# An antibody Fv against UPF0235 protein GF368_00530

The target, UPF0235 protein GF368_00530: MSEIKPLQNGIMVTIKVKPNSPKFKIEREKNRIIVNCQSPPEDNQANKEIIKELENLTRRKVKIVRGLTSKKKSIIIHNITEKEFEELIS

The starting Fv, made of VH and VL: VH: QVQLVQSGAEVKKPGASVKVSCKASGYTDTDYFMNWVRQAPGQGLEWMGDILPADGETQYDKKFQGRVTMTRDTSISTAYMELSRLRSDDTAVYYCARRPPADVGYASLDVWGQGTTVTVSS VL: DIQMTQSPSFLSASVGDRVTITCRASQGRSYYFAWYQQKPEKAPKRLIYAASSLASGVPSRFSGSGSGTEFTLTISSLQPEDFATYYCQQYGDDPFTFGQGTKLEIK

In silico complex, binder last:
Amino acid sequence: MSEIKPLQNGIMVTIKVKPNSPKFKIEREKNRIIVNCQSPPEDNQANKEIIKELENLTRRKVKIVRGLTSKKKSIIIHNITEKEFEELIS
Amino acid sequence: QVQLVQSGAEVKKPGASVKVSCKASGYTDTDYFMNWVRQAPGQGLEWMGDILPADGETQYDKKFQGRVTMTRDTSISTAYMELSRLRSDDTAVYYCARRPPADVGYASLDVWGQGTTVTVSS
Amino acid sequence: DIQMTQSPSFLSASVGDRVTITCRASQGRSYYFAWYQQKPEKAPKRLIYAASSLASGVPSRFSGSGSGTEFTLTISSLQPEDFATYYCQQYGDDPFTFGQGTKLEIK
Repeated sequence: MSEIKPLQNGIMVTIKVKPNSPKFKIEREKNRIIVNCQSPPEDNQANKEIIKELENLTRRKVKIVRGLTSKKKSIIIHNITEKEFEELIS
Repeated sequence: QVQLVQSGAEVKKPGASVKVSCKASGYTDTDYFMNWVRQAPGQGLEWMGDILPADGETQYDKKFQGRVTMTRDTSISTAYMELSRLRSDDTAVYYCARRPPADVGYASLDVWGQGTTVTVSS
Repeated sequence: DIQMTQSPSFLSASVGDRVTITCRASQGRSYYFAWYQQKPEKAPKRLIYAASSLASGVPSRFSGSGSGTEFTLTISSLQPEDFATYYCQQYGDDPFTFGQGTKLEIK
């Protein structure tokens, strides 16, 4: 899956963010990972929600490394494999 | 203590290339971007681009696209910036500067190298 | 690209003065603004990040404020070591951009 890349100690995940959704939800659309956030489009609020919810899901440290103000974001999830993450979002 | 130590001053002729190194110490994480910022004499700061050591991916300002190459060697905690086809207006101090992983508070340039003076003259 | 315009470009002030430097972004709704201090022949030093957060080791006389497109750096009581050039920066959108600088000199 091109949206998930292995790293030295974790994974890099490329996501597309949809704000103002009724529930937080991770979806797959072909080769894209869609993260629906309940927060409004304010970058700060959506970013906090993404980190919190992904840390809850994976029990790993999550950091946004690209796309602070963009709908397209890159995140690092530490100490997890691509296979483990795919299982959590399937 | 987190430090960024850069290679020494360079004098180059137009048309040459320069490669500046930036050695990091006091941290080992590869999810801190290394940024390159230059400052021409008497001028302000100009962002050139960055590299993420974790994946080696780069972003360059359009102004430098095609002339700049940023690389890293994670085994010795060192980033490199190479600028080719030098012109006299590339004379500047070149800084490396570290950017923490993005969350709301950490995406600015928190630690800077001492600067490397590059002089391009005929 | 987001253009950052600082005002004033030059400021003359006395020790003990309250000074304010303003930075305006050409567009955006970002909170990702920083302020840097640079003394001659030295690297910049971060003062403020995320518009209003004080960087570690920076004296509390420095403060940042603002939102949207207008941001300010305030020095509440100017000290002799504060005479320097100050740069704002946006780091929310690529490419990152700096203001042109404000030189603060002793009156």

Numbering is sequential along each chain. Binder residues are marked VH or VL, and unmarked residues belong to the target.

The site combines a strand surface (K5, L7, K63 to R66, H78), a helix (N47, K48) and neighboring loops (N44, L68, T69). VH covers the strands, where VH D31 forms a salt bridge with K63, VH D55 and VH E57 pair with K5, and VH A102 makes a backbone hydrogen bond with I64. VL Y31 and VL Y32 lie against the loops.

All structures and binding effects here are computed estimates, and none has been tested by experiment.

## CDR-H3 and the edges of the site

The starting Fv serves as the reference until a mutant improves on it and takes its place. The first mutant, VH D103H + VL G92E, is predicted to weaken binding. In the reference, VH D103 only grazes I51, while the backbone of VL G92 hydrogen-bonds to T69. Glutamate may fit poorly where glycine brings the chain so close to the target, but the mutant cannot be placed reliably, and either swap could be responsible.

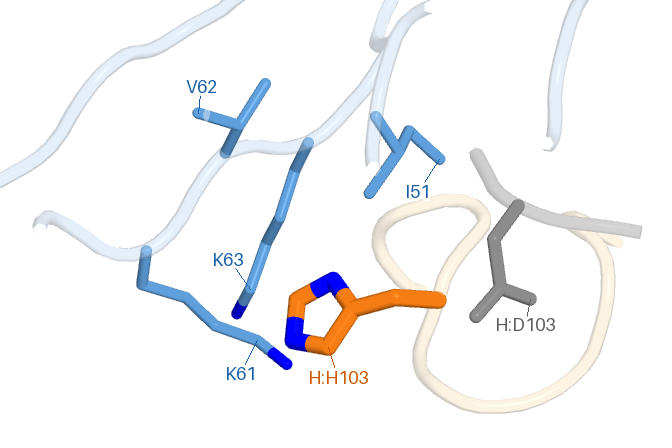
VH D103H laid onto the reference pose near I51 and K63, with the old side chain gray, the new one orange and target residues blue. These views use one predicted model apiece and draw its polar contacts as dashes; only those that persist from model to model count as bonds in the text.

With VH Q59D + VH P101W, predicted binding is reduced. VH Q59 originally brushes R66, and VH P101 rests against K63. Tryptophan may be too bulky for the proline's place, although the mutant's position is too uncertain to show this. Both swaps are dropped.

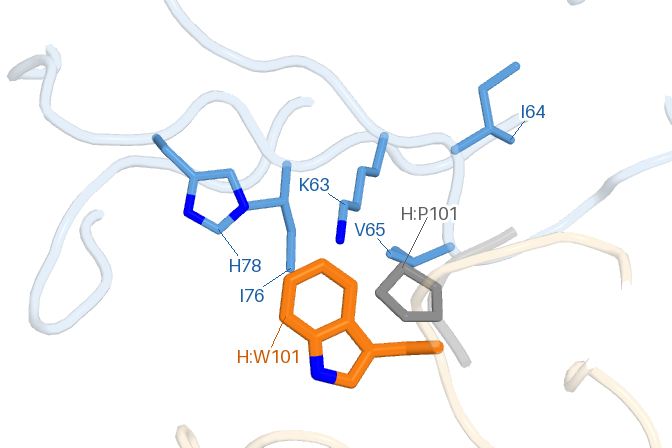
VH P101W beside K63, V65, I76 and H78.

For VH R99K + VH D103S, computed binding goes down, and the reference stands. The original residues make only glancing contact, VH R99 with V65 and VH D103 with I51. The mutant has no dependable modeled arrangement, so the contacts leave the loss unexplained.

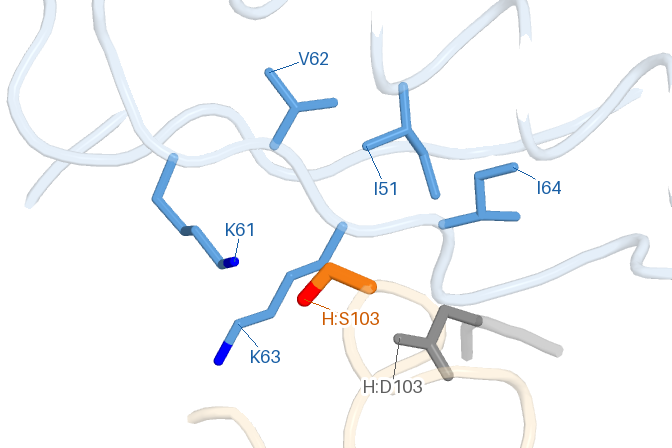
VH D103S laid onto the reference pose near I51, K63 and I64.

## CDR-H2 and the charged strand surface

VH D55N is predicted to strengthen binding. It gives up a salt bridge with K5, and the neutral asparagine settles against L7. Elsewhere, VH Q59 meets R66 and VL G92 gains a backbone hydrogen bond with L68, while the hydrogen bonds from VH E57 to R66 and VL D93 to T69 disappear. With VH E57 available to pair with K5, a neutral side chain may better suit the neighboring leucine. This mutant becomes the reference.

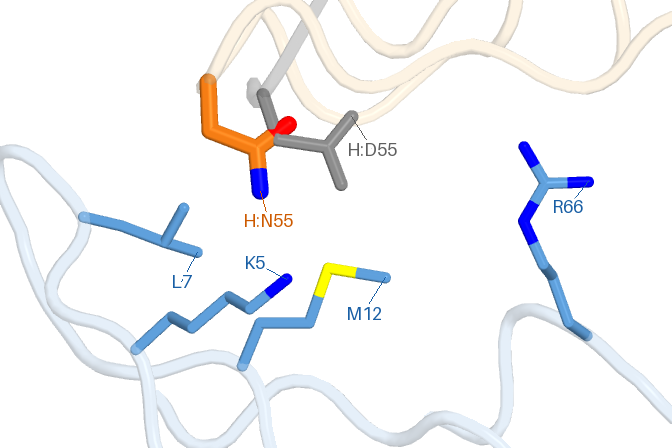
VH D55N among K5, L7, M12 and R66.

VH D50T is expected to give a much weaker binder and is discarded. The aspartate forms a salt bridge with R66, which uncharged threonine cannot replace. No trustworthy placement emerges for the mutant, but so large a loss from a single swap suggests that this charge pair anchors the interface.

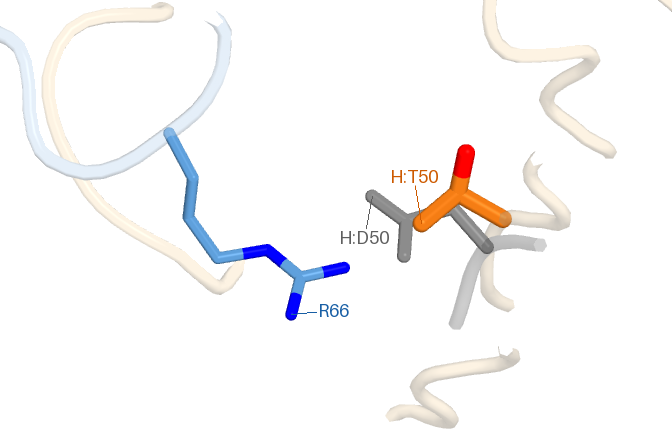
VH D50T facing R66.

## Packing across the helix and strands

The predicted effect of VH F33L + VH A102Y is positive. VH Y102 keeps the backbone bond with I64, adds a hydrogen bond to N44, and packs among N44, N47, I51, I64 and L68. Its ring and hydroxyl plausibly suit a partly hydrophobic, partly polar patch that alanine leaves unfilled. The smaller VH L33 retains contact with R66 but loses V65. Their separate contributions are unknown, and both swaps carry forward.

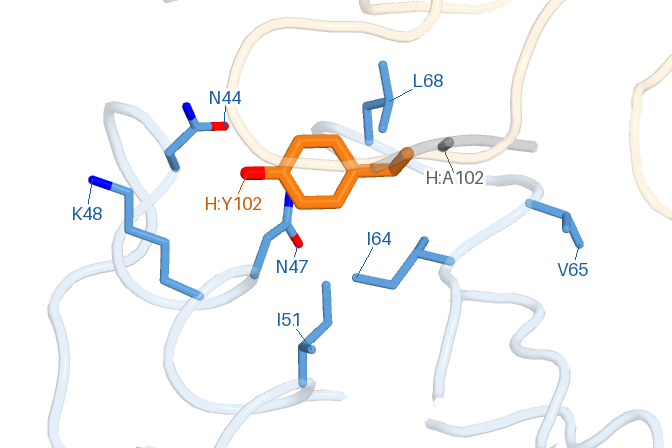
VH A102Y among N44, N47, I51, I64 and L68.

Computed binding goes up with VH P101L + VL Y91M, which becomes the reference. VH L101 keeps the proline's contact with K63 and extends to hydrophobic V65, whereas VL M91 loses most of the tyrosine's packing against L68. VH L52 and VH R99 also gain contacts with V65, though others lapse, including the bond from VH D31 to H78. Better coverage of V65 may outweigh those losses.

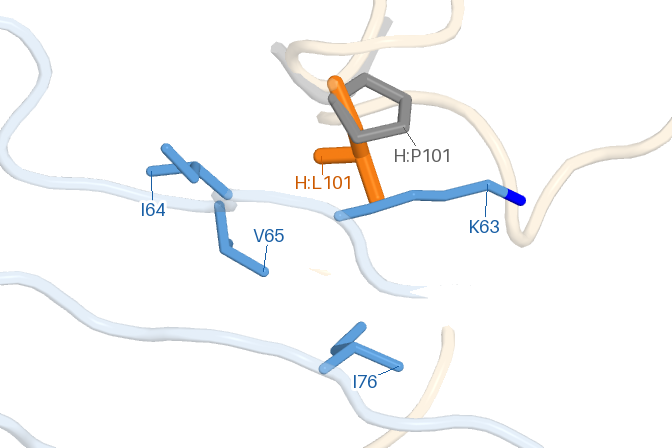
VH P101L beside K63, V65 and I76.

VH I51D + VH Y102M is predicted to weaken binding greatly, so neither swap is kept. Methionine preserves the backbone bond and the packing against I64 and L68, but loses N44, N47 and target I51. VH I51 scarcely reaches R66, and its replacement makes no lasting target contact. Besides the missing ring, a charge at this normally inward-facing position may disturb CDR-H2.

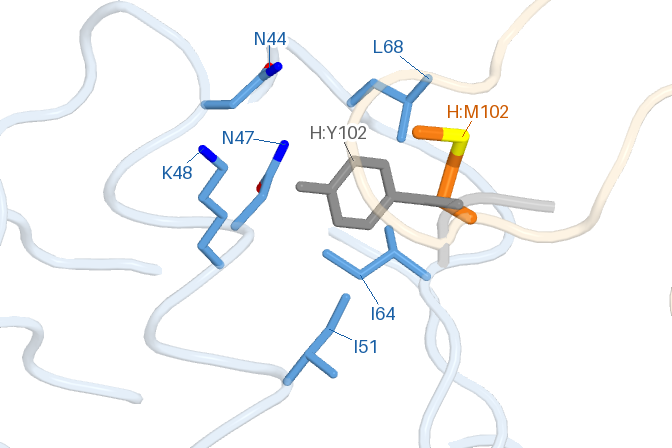
VH Y102M with N44, N47, I51, I64 and L68.

Predicted binding is also sharply reduced by VH I51W + VL Y32N, and the reference stays. VL Y32 hydrogen-bonds to N44 and N47 and lies against N44, L68 and T69, while the shorter asparagine merely skims L68 and T69. Losing that reach is a likely cause, although VH W51, which has no stable contact with the target, could also strain its own domain.

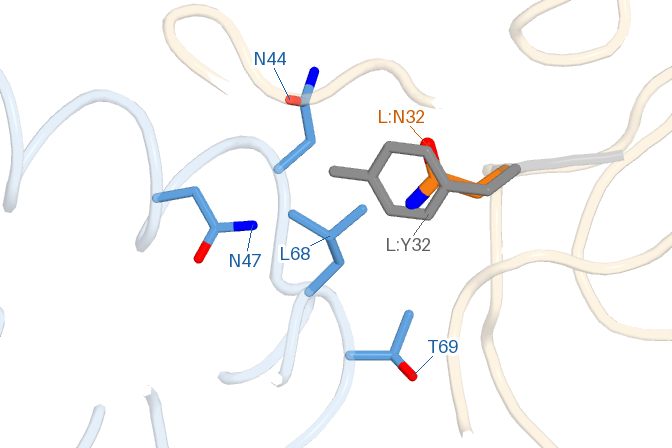
VL Y32N near N44, N47, L68 and T69.

The single swap VH L101V has a strongly negative predicted effect and is not retained. Valine still touches K63 and V65, but the Fv shifts, separating VH V104 from K63 and VL Y31 from N44. Valine is shorter than leucine and branches closer to the backbone, so it may reach the same partners only at a cost to the surrounding fit.

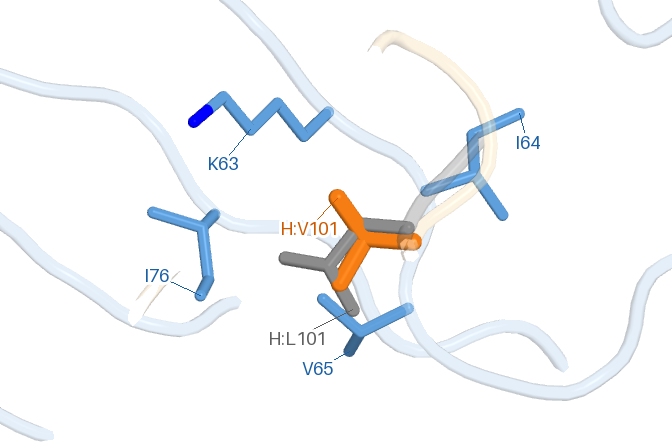
VH L101V beside K63, V65 and I76.

With VH Y102W + VL D93I, computed binding falls steeply. Tryptophan loses the tyrosine's packing and even its backbone bond with I64, leaving a faint touch on K63. VL position 93 has only marginal contact with T69 before and after. The larger ring system probably fails to fit, and the mutant is set aside.

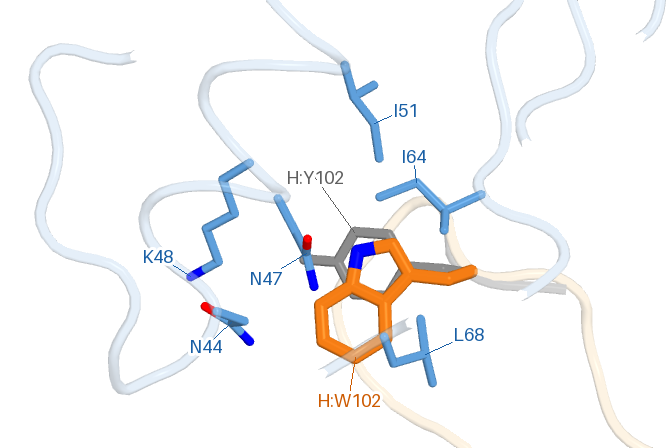
VH Y102W with N44, N47, I51, I64 and L68.

## The hydrophobic strand patch and CDR-H3

The mutant VH E57H + VH V104Y is expected to be a far weaker binder, leaving the reference in place. Histidine keeps the contact with M12 and the backbone hydrogen bond to R66, but loses the salt bridge with K5. VH Y104 lies against K48, whereas the valine meets K63. With VH position 55 already neutral, K5 may now lack an acidic partner, though the bulk of tyrosine could also contribute.

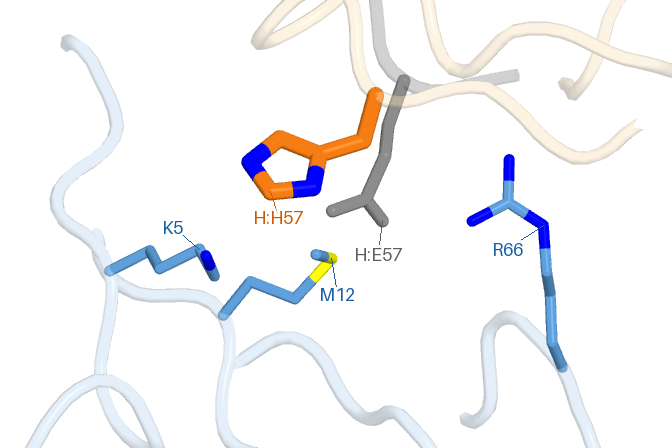
VH E57H near K5, M12 and R66.

Predicted binding is improved by VH L52F + VH V104G, and this mutant becomes the reference. Phenylalanine keeps the leucine's contacts with M12 and V65 and also reaches I76, covering more hydrophobic surface. Glycine gives up K63 and only grazes K48 and I51. Meanwhile, VH Y102 regains a hydrogen bond to N44, and VH D103 no longer sits near the like charge of E55. Both fuller packing and a more adaptable loop may help.

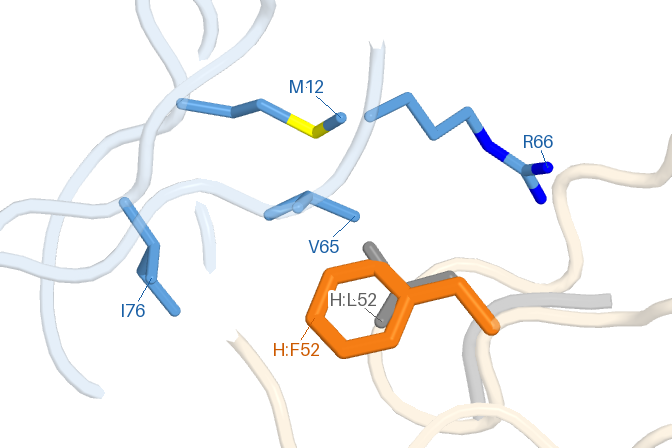
VH L52F beside M12, V65, R66 and I76.

VH F52L + VH Y102H is predicted to weaken binding and is dropped. Returning to leucine loses I76. Histidine preserves the hydrogen bonds with N44 and I64 and still packs against I64 and L68, but no longer covers N47 or I51. Since the bonds survive, the loss probably reflects reduced packing at one or both positions.

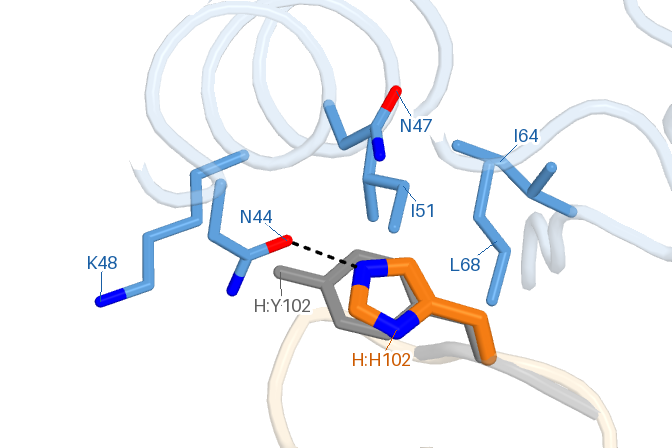
VH Y102H with N44, N47, I51, I64 and L68.

## Around target L68

For VH Y106D + VL M91Y, computed binding goes up, and both swaps enter the reference. The restored VL tyrosine rests against L68, which methionine hardly reaches, and VH L33 gains contacts with V65 and R66. Neither residue at VH position 106 touches the target consistently. The renewed packing is a plausible explanation, but an indirect effect of the aspartate cannot be excluded.

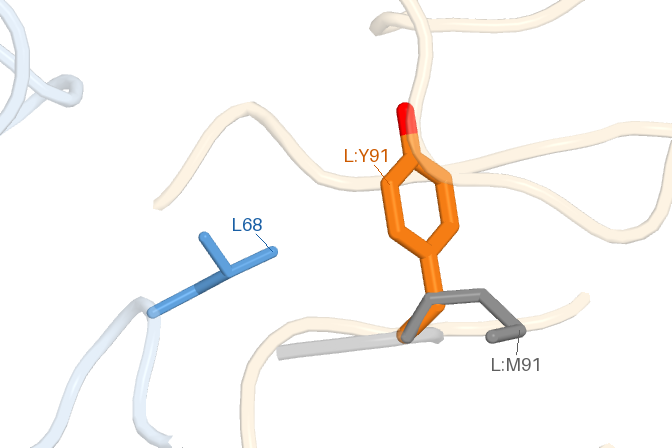
VL M91Y beside L68.

The predicted effect of VH Y102I + VH A107I is negative, and neither swap is kept. VH I102 retains the backbone bond with I64 but packs only against L68. VH I107 loses the alanine's light touch on L68, and VL Y91 also loses its packing there. A new hydrogen bond from VH D106 to N44 apparently fails to compensate.

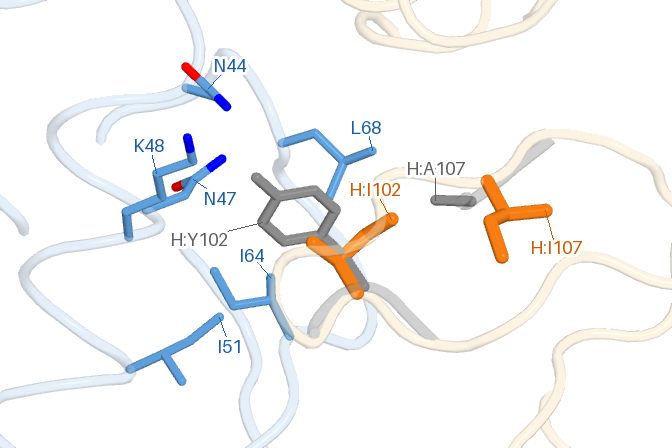
VH Y102I + VH A107I with N44, N47, I51, I64 and L68.

## The whole interface

The best design overall: VH: QVQLVQSGAEVKKPGASVKVSCKASGYTDTDYLMNWVRQAPGQGLEWMGDIFPANGETQYDKKFQGRVTMTRDTSISTAYMELSRLRSDDTAVYYCARRPLYDGGDASLDVWGQGTTVTVSS VL: DIQMTQSPSFLSASVGDRVTITCRASQGRSYYFAWYQQKPEKAPKRLIYAASSLASGVPSRFSGSGSGTEFTLTISSLQPEDFATYYCQQYGDDPFTFGQGTKLEIK

It carries VH F33L + L52F + D55N + P101L + A102Y + V104G + Y106D, with VL back at its starting sequence. Its predicted binding is much stronger than that of the starting Fv, and its interface is modeled with confidence.

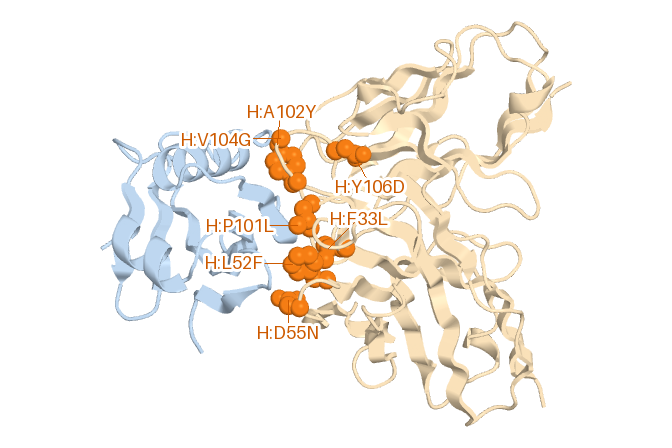
The final complex, with the target pale blue, the binder pale orange and side chains that differ from the start as orange spheres.

Against this target, the predictions favor hydrophobic packing flanked by acidic residues. Leucine at VH 101 and phenylalanine at VH 52 cover V65 and I76. VH D50, VH E57 and VH D31 pair with R66, K5 and K63, respectively, while neutral asparagine suits VH 55 beside L7. Tyrosines at VH 102 and VL 32 combine ring packing against L68 with hydrogen bonds to the target's asparagines, and glycine at VL 92 presents its backbone to T69.

The predictions argue against removing the acid at VH 50 or shortening VH 101 to valine. Paired swaps also caution against tryptophan at VH 101, replacing tyrosine at VH 102 or VL 32, and putting charge or extra bulk at VH 51. The evidence is most direct at VH 50, 55 and 101, where single swaps isolate the predicted effect.